Interviewer: A tryptophan stands out on one strand of our target, a cupin type-2 domain-containing protein from Bacteroidota. The binder is a 91-residue miniprotein.

The target sequence is: MPFVDFNSKKKVKIWEGITGALAHSDQMTFGHFHIDSGTVLPEHKHFHEQWSHVIEGELLFNIAGEELLLTAGMTAYIPSNVPHSAKALSACKVIDCFTPVRQDFAELERDNE

The starting binder is: DVYELEVYDDDDDYPYYVEVEFRKIDDDDDTYYLWLYLEDKKTGIGYLYYGVVRYDEDNDDVTFYLYDDTYKLPPAVVAALKELIKELLRQ

Structure prediction before any mutation:
Amino acid sequence: MPFVDFNSKKKVKIWEGITGALAHSDQMTFGHFHIDSGTVLPEHKHFHEQWSHVIEGELLFNIAGEELLLTAGMTAYIPSNVPHSAKALSACKVIDCFTPVRQDFAELERDNE
Amino acid sequence: DVYELEVYDDDDDYPYYVEVEFRKIDDDDDTYYLWLYLEDKKTGIGYLYYGVVRYDEDNDDVTFYLYDDTYKLPPAVVAALKELIKELLRQ
Repeated sequence: MPFVDFNSKKKVKIWEGITGALAHSDQMTFGHFHIDSGTVLPEHKHFHEQWSHVIEGELLFNIAGEELLLTAGMTAYIPSNVPHSAKALSACKVIDCFTPVRQDFAELERDNE
Repeated sequence: DVYELEVYDDDDDYPYYVEVEFRKIDDDDDTYYLWLYLEDKKTGIGYLYYGVVRYDEDNDDVTFYLYDDTYKLPPAVVAALKELIKELLRQ
């Protein structure tokens, strides 16, 4: 399945104020997320390595104590097990990529059909 | 609705902080989706969990299954969550 239209995929809630469509390869999970203005994703970690690409909006990212406001075209890299948090200062559109596969998201997606 | 808990381990002076939300999956199964944030106040490190919760009304018992339990929930948190879920689902 080499072509994916995320706009046509079922949306899944991954946190209060954060929803999106997910796609999984053998090695990676991609998420196209919409984040409501004012949303706070509290500081947490996971073993998955993560890239977070801001497509639209203002997303205040904190990674290992370093804080930066990300806007369209900016990207955050989060190494495995590094604590991070985010606060949406506006409505945001973000593309996240994880490796290895976020099996928890795959299970969540399947059970929310 | 989001619920907040502060949970102390028997052997630790630091609480765990928990935020949890449930959403009913199916009327027939008494099964709910779970979104959970856990912060270990001793380390300041947090974790996000996703899963399902089942309430066995015949035995007044709660089981839940986390889709990824690489970082296991502390037993004290599990116990506190089960009590909360029983209270919420008791009709």

What surrounds that tryptophan?

Designer: Target Trp15 shares its strand with Lys13 and Ile14. The site also takes in a loop stretch from Pro42 to His48 and an acidic helix running from Asp104 to Asn112. Every structure and outcome here is a prediction, with no measured affinity behind it. Each step is compared with the reference, meaning the best design so far.

Interviewer: The first change to the binder is Arg23Glu. What happens?

Designer: Predicted binding is essentially unchanged. Neither side chain at this second-strand position holds a steady contact with the target, which may be why reversing the charge matters so little. Binder Tyr50 loses touch with target Leu108 at no evident cost. The starting design remains the reference.

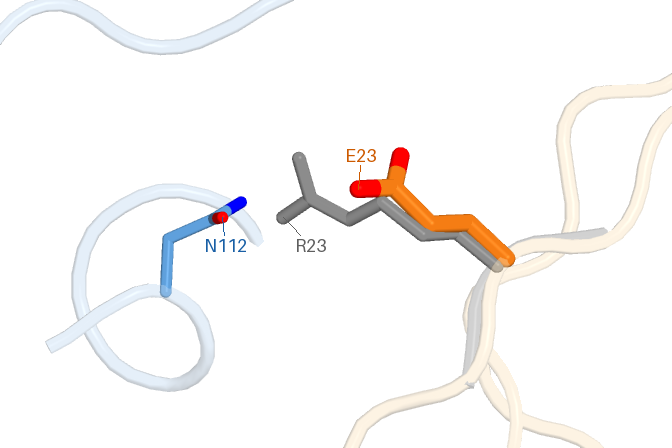
Arg23Glu near target Asn112, with the old side chain in gray, the new one in orange and the target in blue. Here and below, any dashes link polar atoms that lie close in one sampled model; some don't hold up in repeat predictions, and the text doesn't count them.

Interviewer: What about Tyr47Pro, on the fourth strand?

Designer: Predicted affinity falls sharply, and we keep the tyrosine. It rests against target Lys45, whereas the proline variant cannot be placed reliably on the target. Proline lacks an amide hydrogen and restricts the backbone, so it probably distorts the strand just where binder Gly46 pairs with the backbone of Lys45.

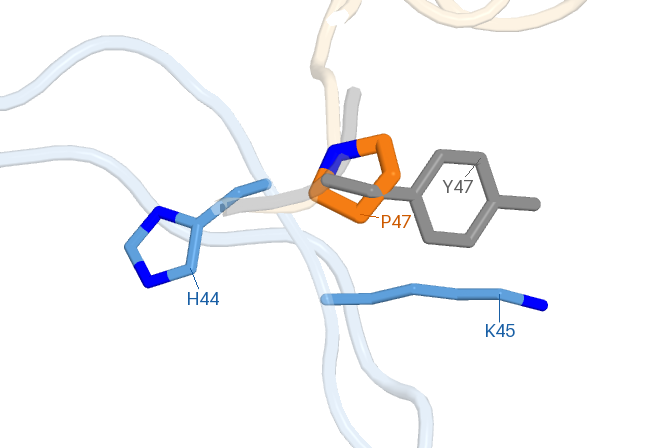
Tyr47Pro laid onto the earlier design's pose, with target His44 and Lys45.

Interviewer: And Glu21Gln, on the second strand?

Designer: It scores about level with the reference and is not adopted. Binder Glu21 forms a salt bridge with target Lys13 but lies near the similarly charged Glu16. Glutamine hydrogen-bonds to Lys13 instead, so losing an attraction and a repulsion together may even out. Binder Tyr50 again slips off target Leu108.

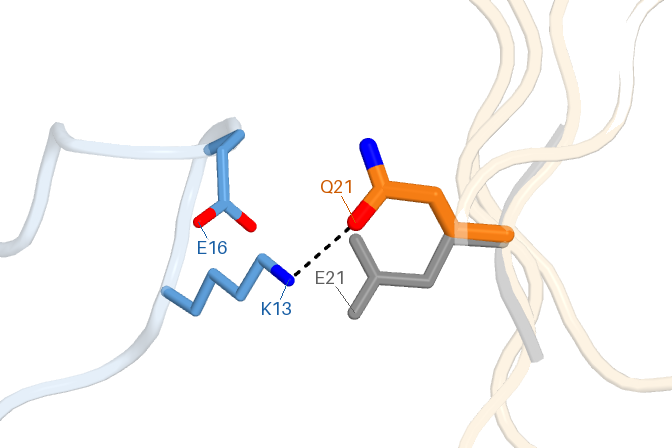
Glu21Gln with target Lys13 and Glu16.

Interviewer: How does Thr70Asp fare in its loop?

Designer: Predicted affinity decreases, so threonine stays. Both residues lie against target Phe47, but a carboxylate is plausibly a poorer neighbor for that ring than threonine with its methyl group. Next door, binder Tyr71 also loses its hydrogen bond to target Asn81.

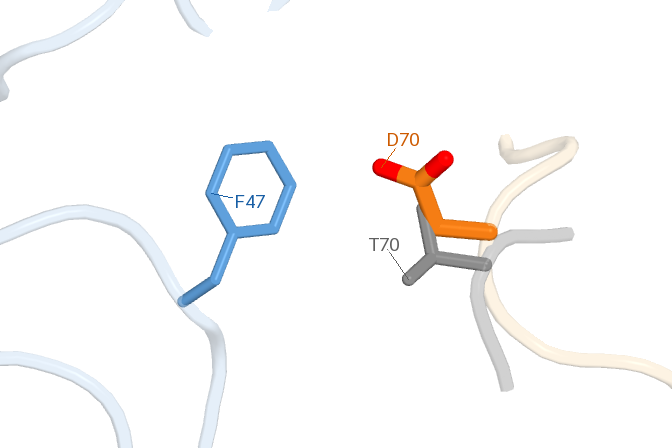
Thr70Asp with target Phe47.

Interviewer: Now a combination, Glu21Leu + Tyr33Ile + Asp69Ser?

Designer: This is computed to be strongly unfavorable, and the reference stands. Originally, binder Glu21 pairs with target Lys13, third-strand Tyr33 leans on target Asp111 and Asn112 and hydrogen-bonds to their backbone, and loop residue Asp69 has no lasting partner. The variant has no dependable pose, and this step alone cannot show which change is responsible.

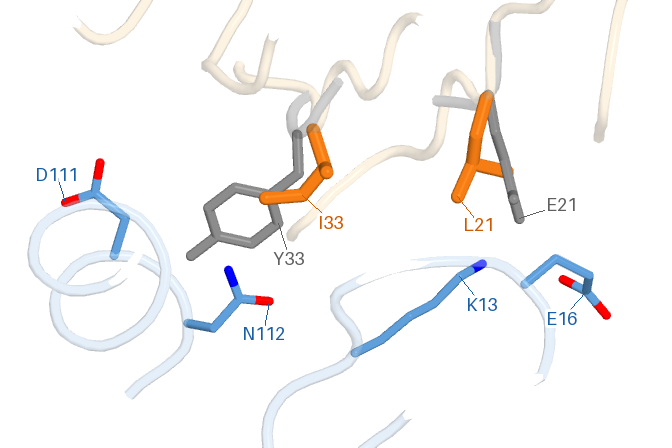
Tyr33Ile and Glu21Leu laid onto the earlier design's pose, with target Lys13, Glu16, Asp111 and Asn112.

Interviewer: What does Glu19His do on the second strand?

Designer: Predicted binding is improved, and this becomes the reference. The glutamate only grazes target Trp15, while histidine settles against it and hydrogen-bonds to target Glu16. Binder Tyr37 also gains packing against target Glu43. A small ring that can donate a hydrogen bond seems well suited to an aromatic residue with an acidic neighbor.

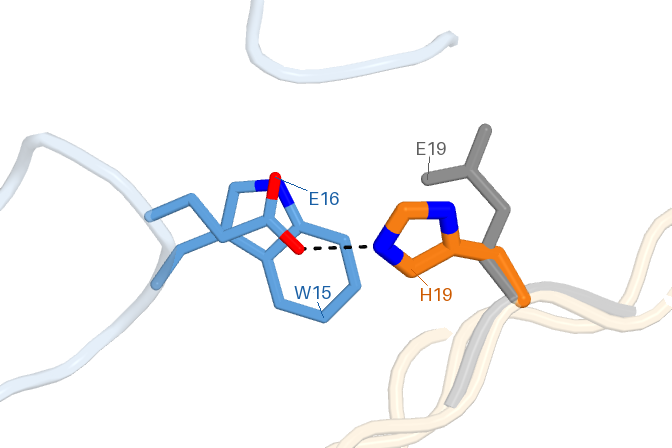
Glu19His with target Trp15 and Glu16.

Interviewer: With His19 in place, what about Glu21Tyr?

Designer: It scores far below the reference and is dropped. The salt bridge to target Lys13 is no longer possible, and no trustworthy pose emerges. Since glutamine is tolerated, charge alone is unlikely to explain this. The position seems to need a slim, flexible polar side chain, which also casts suspicion on the earlier leucine.

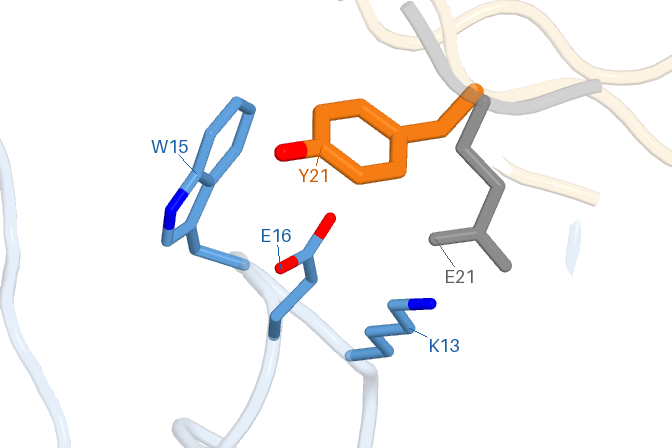
Glu21Tyr laid onto the earlier design's pose, with target Lys13, Trp15 and Glu16.

Interviewer: And Tyr33Ile by itself?

Designer: Predicted affinity rises, so Ile33 joins His19 in the reference. Tyrosine touches target Asp111 and Asn112 and hydrogen-bonds to the Asp111 backbone; isoleucine merely rests against Asp111. Those contacts do not explain the gain, though a compact, beta-branched residue may suit the strand better. Evidently this change need not have caused the earlier combination's decline.

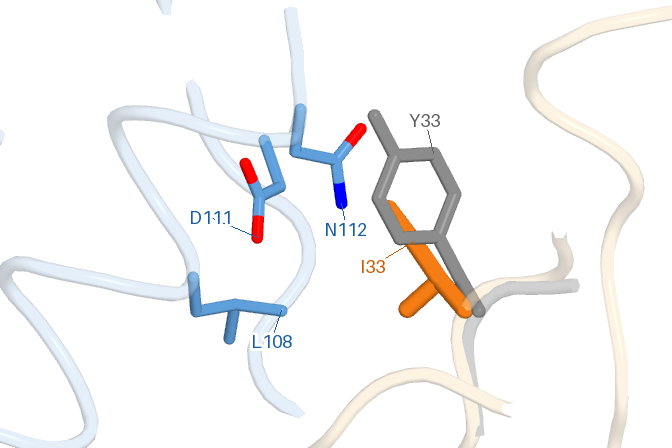
Tyr33Ile with target Leu108, Asp111 and Asn112.

Interviewer: What comes of Ile25Lys + Tyr47Phe + Tyr65Arg?

Designer: Predicted affinity increases, and all three are carried forward. In a binder loop, Ile25 hardly reaches target Asp111, whereas lysine lies against it and forms a salt bridge. On the fifth strand, Arg65 replaces tyrosine's hydrogen bond to target Glu107 with a salt bridge, although it sits near the positive target Arg110. Binder Phe47 rests on target Lys45 as tyrosine does. Matching the acidic helix with positive charge is a plausible explanation, but no change can take individual credit.

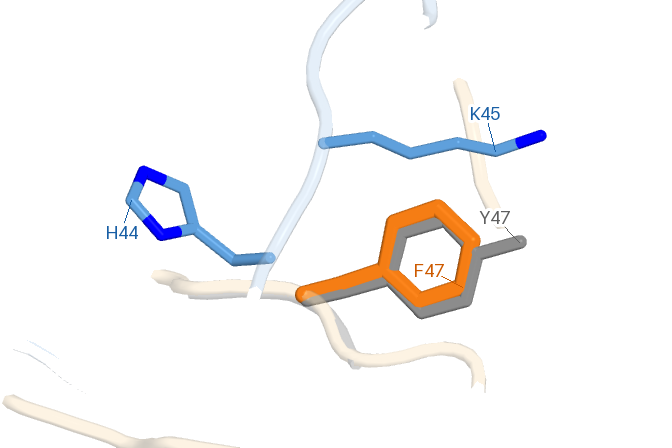
Tyr47Phe with target His44 and Lys45.

Interviewer: Suppose three positions return to their starting residues, His19Glu + Ile33Tyr + Phe47Tyr?

Designer: Predicted binding is greatly reduced, so the reference holds. Glu19 gives up histidine's contacts with target Trp15 and Glu16. Tyr33 regains its bond to the target Asp111 backbone, and Tyr47 still rests on target Lys45. Elsewhere, binder Lys25 loses its packing and salt bridge with Asp111, and binder Trp35 parts from target Leu108. This agrees with the separate gains from His19 and Ile33, but leaves the effect of position 47 unresolved.

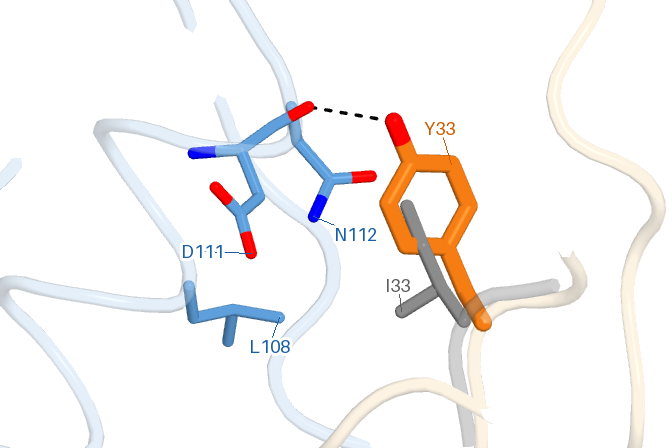
Ile33Tyr with target Leu108, Asp111 and Asn112.

Interviewer: What is the result of Tyr37Trp, on the third strand?

Designer: Predicted affinity falls a long way, and tyrosine is retained. Tyr37 nestles against target Trp15, Pro42 and Glu43, hydrogen-bonding to the Glu43 backbone. Tryptophan keeps Trp15 and Pro42 but trades Glu43 for His44, and the bond disappears.

The neighbors rearrange too. Binder Ile45 picks up target His44 and Pro83, and binder Gly46 gains a backbone bond to Glu43, but binder His19 leaves Trp15 and binder Leu48 leaves His44. The larger ring seems to unsettle a close fit, and the new contacts do not compensate.

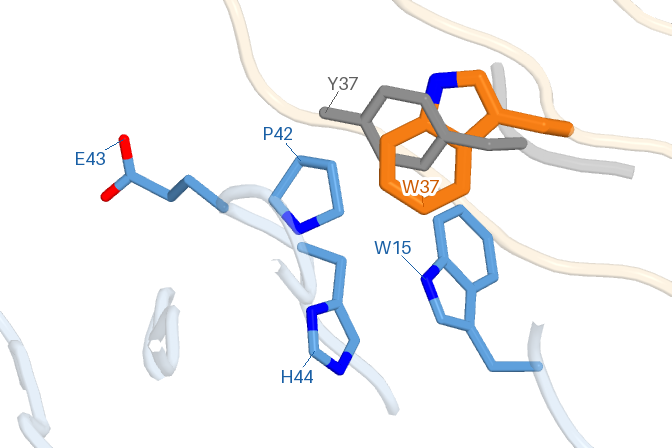
Tyr37Trp with target Trp15, Pro42, Glu43 and His44.

Interviewer: And Trp35Ala, on the same strand?

Designer: That is computed to be unfavorable, and Trp35 stays. It spans target Lys13, Trp15 and Leu108 and hydrogen-bonds to the Lys13 backbone. Alanine only brushes Trp15, probably leaving a gap between the target's strand and helix.

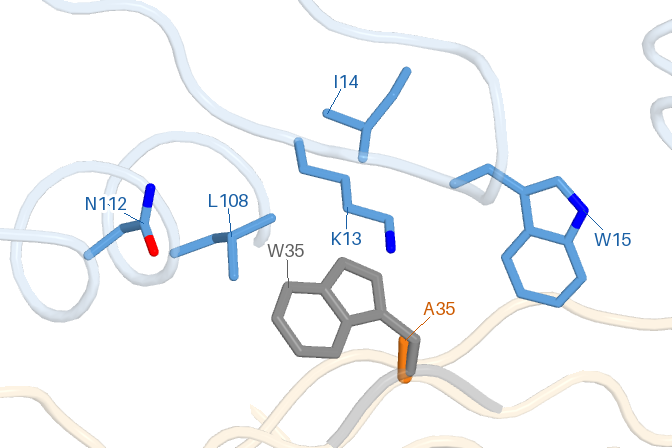
Trp35Ala with target Lys13, Ile14, Trp15, Leu108 and Asn112.

Interviewer: How about Leu48Ile, on the fourth strand?

Designer: Predicted binding is about the same, so we stay with leucine. Both side chains meet target Trp15 and His44, and isoleucine also reaches Leu41. This spot appears to accept either shape of medium-sized hydrophobic residue, and the added contact brings no clear benefit.

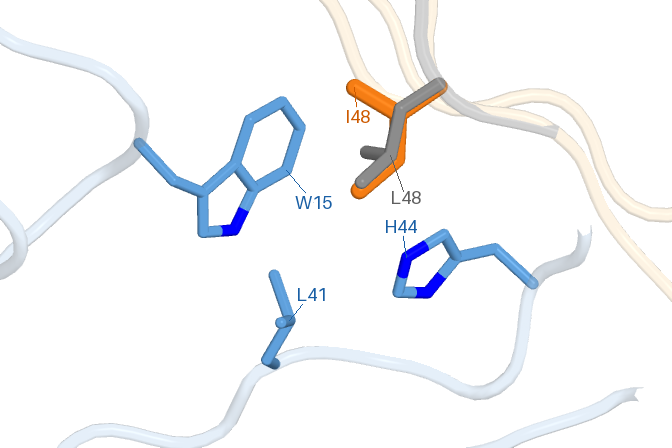
Leu48Ile with target Trp15, Leu41 and His44.

Interviewer: What follows from Gly46Phe, along that strand?

Designer: The variant scores far below the reference, and glycine remains. Gly46 pairs backbone to backbone with target Lys45. Phenylalanine bonds to the target Glu43 backbone instead and leans on Pro42. Binder Tyr37 loses its hold on Glu43, binder Ile45 comes off Lys45, and binder Tyr71 now touches target Lys45 and His46. The original pairing probably leaves no room for such a bulky side chain.

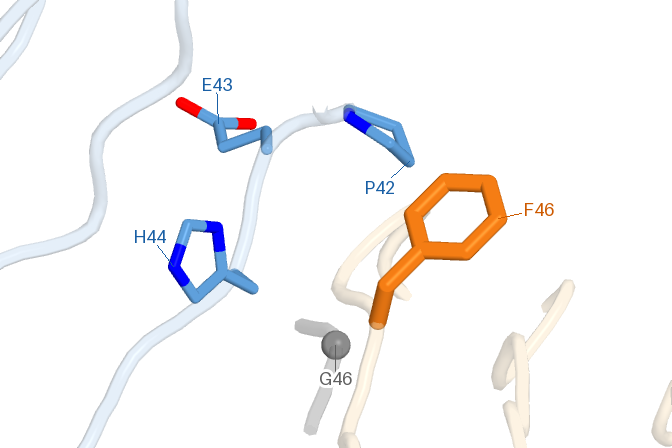
Gly46Phe with target Pro42, Glu43 and His44.

Interviewer: And Arg23Asn + Tyr37Trp + Leu84Phe?

Designer: Predicted affinity decreases steeply, and none is kept. In the current reference, binder Arg23 hydrogen-bonds to target Asn112, a contact asparagine loses. Position 84, on the binder's helix, has no steady target contact either way. Trp37 again exchanges target Glu43 for His44, binder His19 leaves target Trp15, and binder Glu21 loses its salt bridge to target Lys13. Binder Trp35 and Ile45 find new contacts, apparently to little avail. Tyr37Trp alone causes a similarly large drop, so it could account for this one.

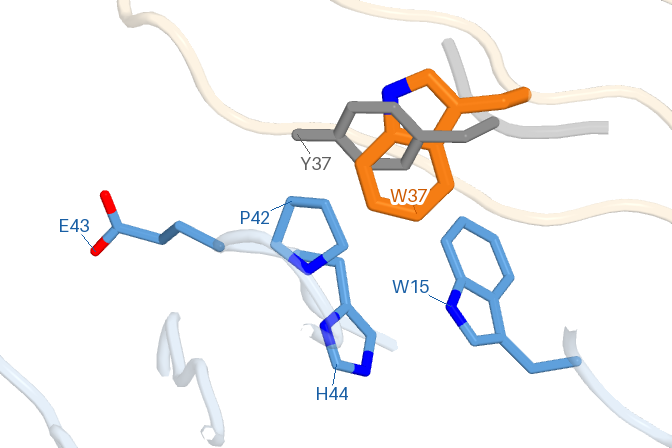
Tyr37Trp with target Trp15, Pro42, Glu43 and His44.

Interviewer: What about Asp26Met, in a loop?

Designer: Predicted binding is practically unchanged, as is our choice of reference. Aspartate has no stable partner on the target, and methionine just skims target Glu113. The position is probably too peripheral to matter much.

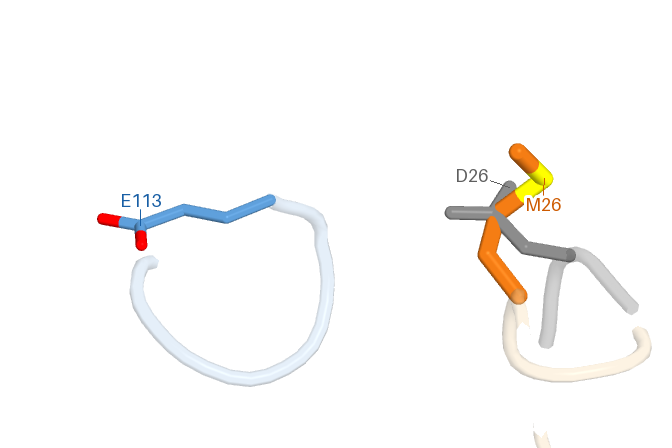
Asp26Met with target Glu113.

Interviewer: And Asp68Glu, in another loop?

Designer: It scores on a par with the reference, so aspartate stays. Binder Asp68 lies against target Asp104, with their negative charges close together. The longer glutamate still touches Asp104, avoids that close charge pairing and reaches target Phe47. Those contacts look helpful, yet yield no clear predicted gain.

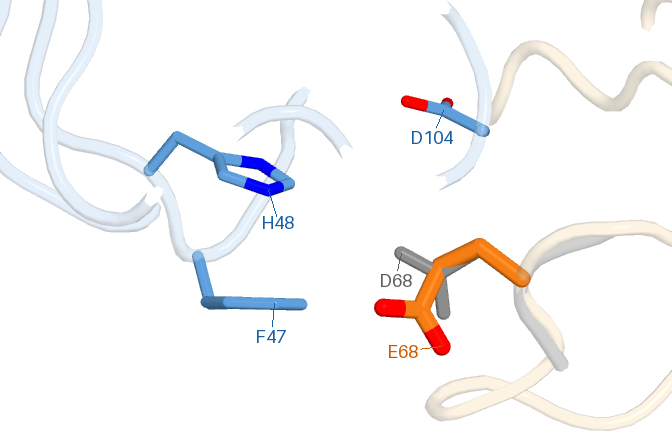
Asp68Glu with target Phe47, His48 and Asp104.

Interviewer: Which design is best overall?

Designer: The one carrying Glu19His + Ile25Lys + Tyr33Ile + Tyr47Phe + Tyr65Arg. It scores far above the starting design, and its interface is predicted with confidence.

Its sequence is: DVYELEVYDDDDDYPYYVHVEFRKKDDDDDTYILWLYLEDKKTGIGFLYYGVVRYDEDNDDVTFRLYDDTYKLPPAVVAALKELIKELLRQ

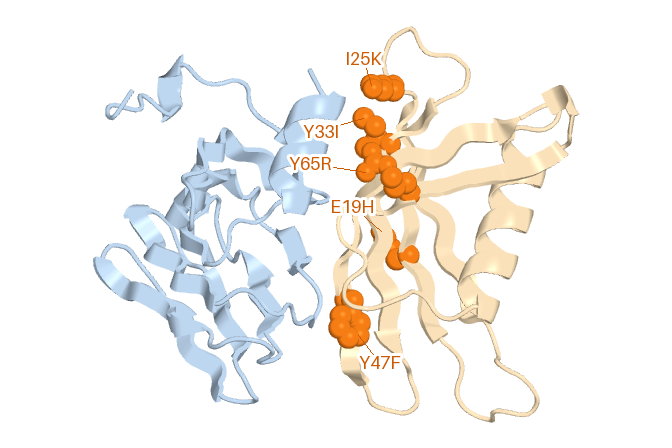
The final complex, with the target in pale blue, the binder in pale orange and the side chains that differ from the start as orange spheres.

Interviewer: So what does this target want from a binder?

Designer: The predictions favor surrounding target Trp15 with binder His19, Trp35, Tyr37 and an aliphatic residue at 48. Binder position 21 suits glutamate or glutamine, facing target Lys13. Along the target loop, they favor binder Gly46 for backbone pairing, an aromatic residue at 47 against target Lys45, and threonine over aspartate at 70, beside target Phe47.

Against the acidic helix, the favored design has a compact Ile33 and positive side chains at binder positions 25 and 65, though that pair is only assessed within a combination. Binder Tyr50 and Tyr67 also cover the helix, but are never varied.

The predictions argue against proline in the pairing strand, a bulky ring at binder position 21 or 46, tryptophan at 37 and trimming Trp35 to alanine. They favor preserving the fit around the target's tryptophan and loop backbone over gaining contacts that disturb it.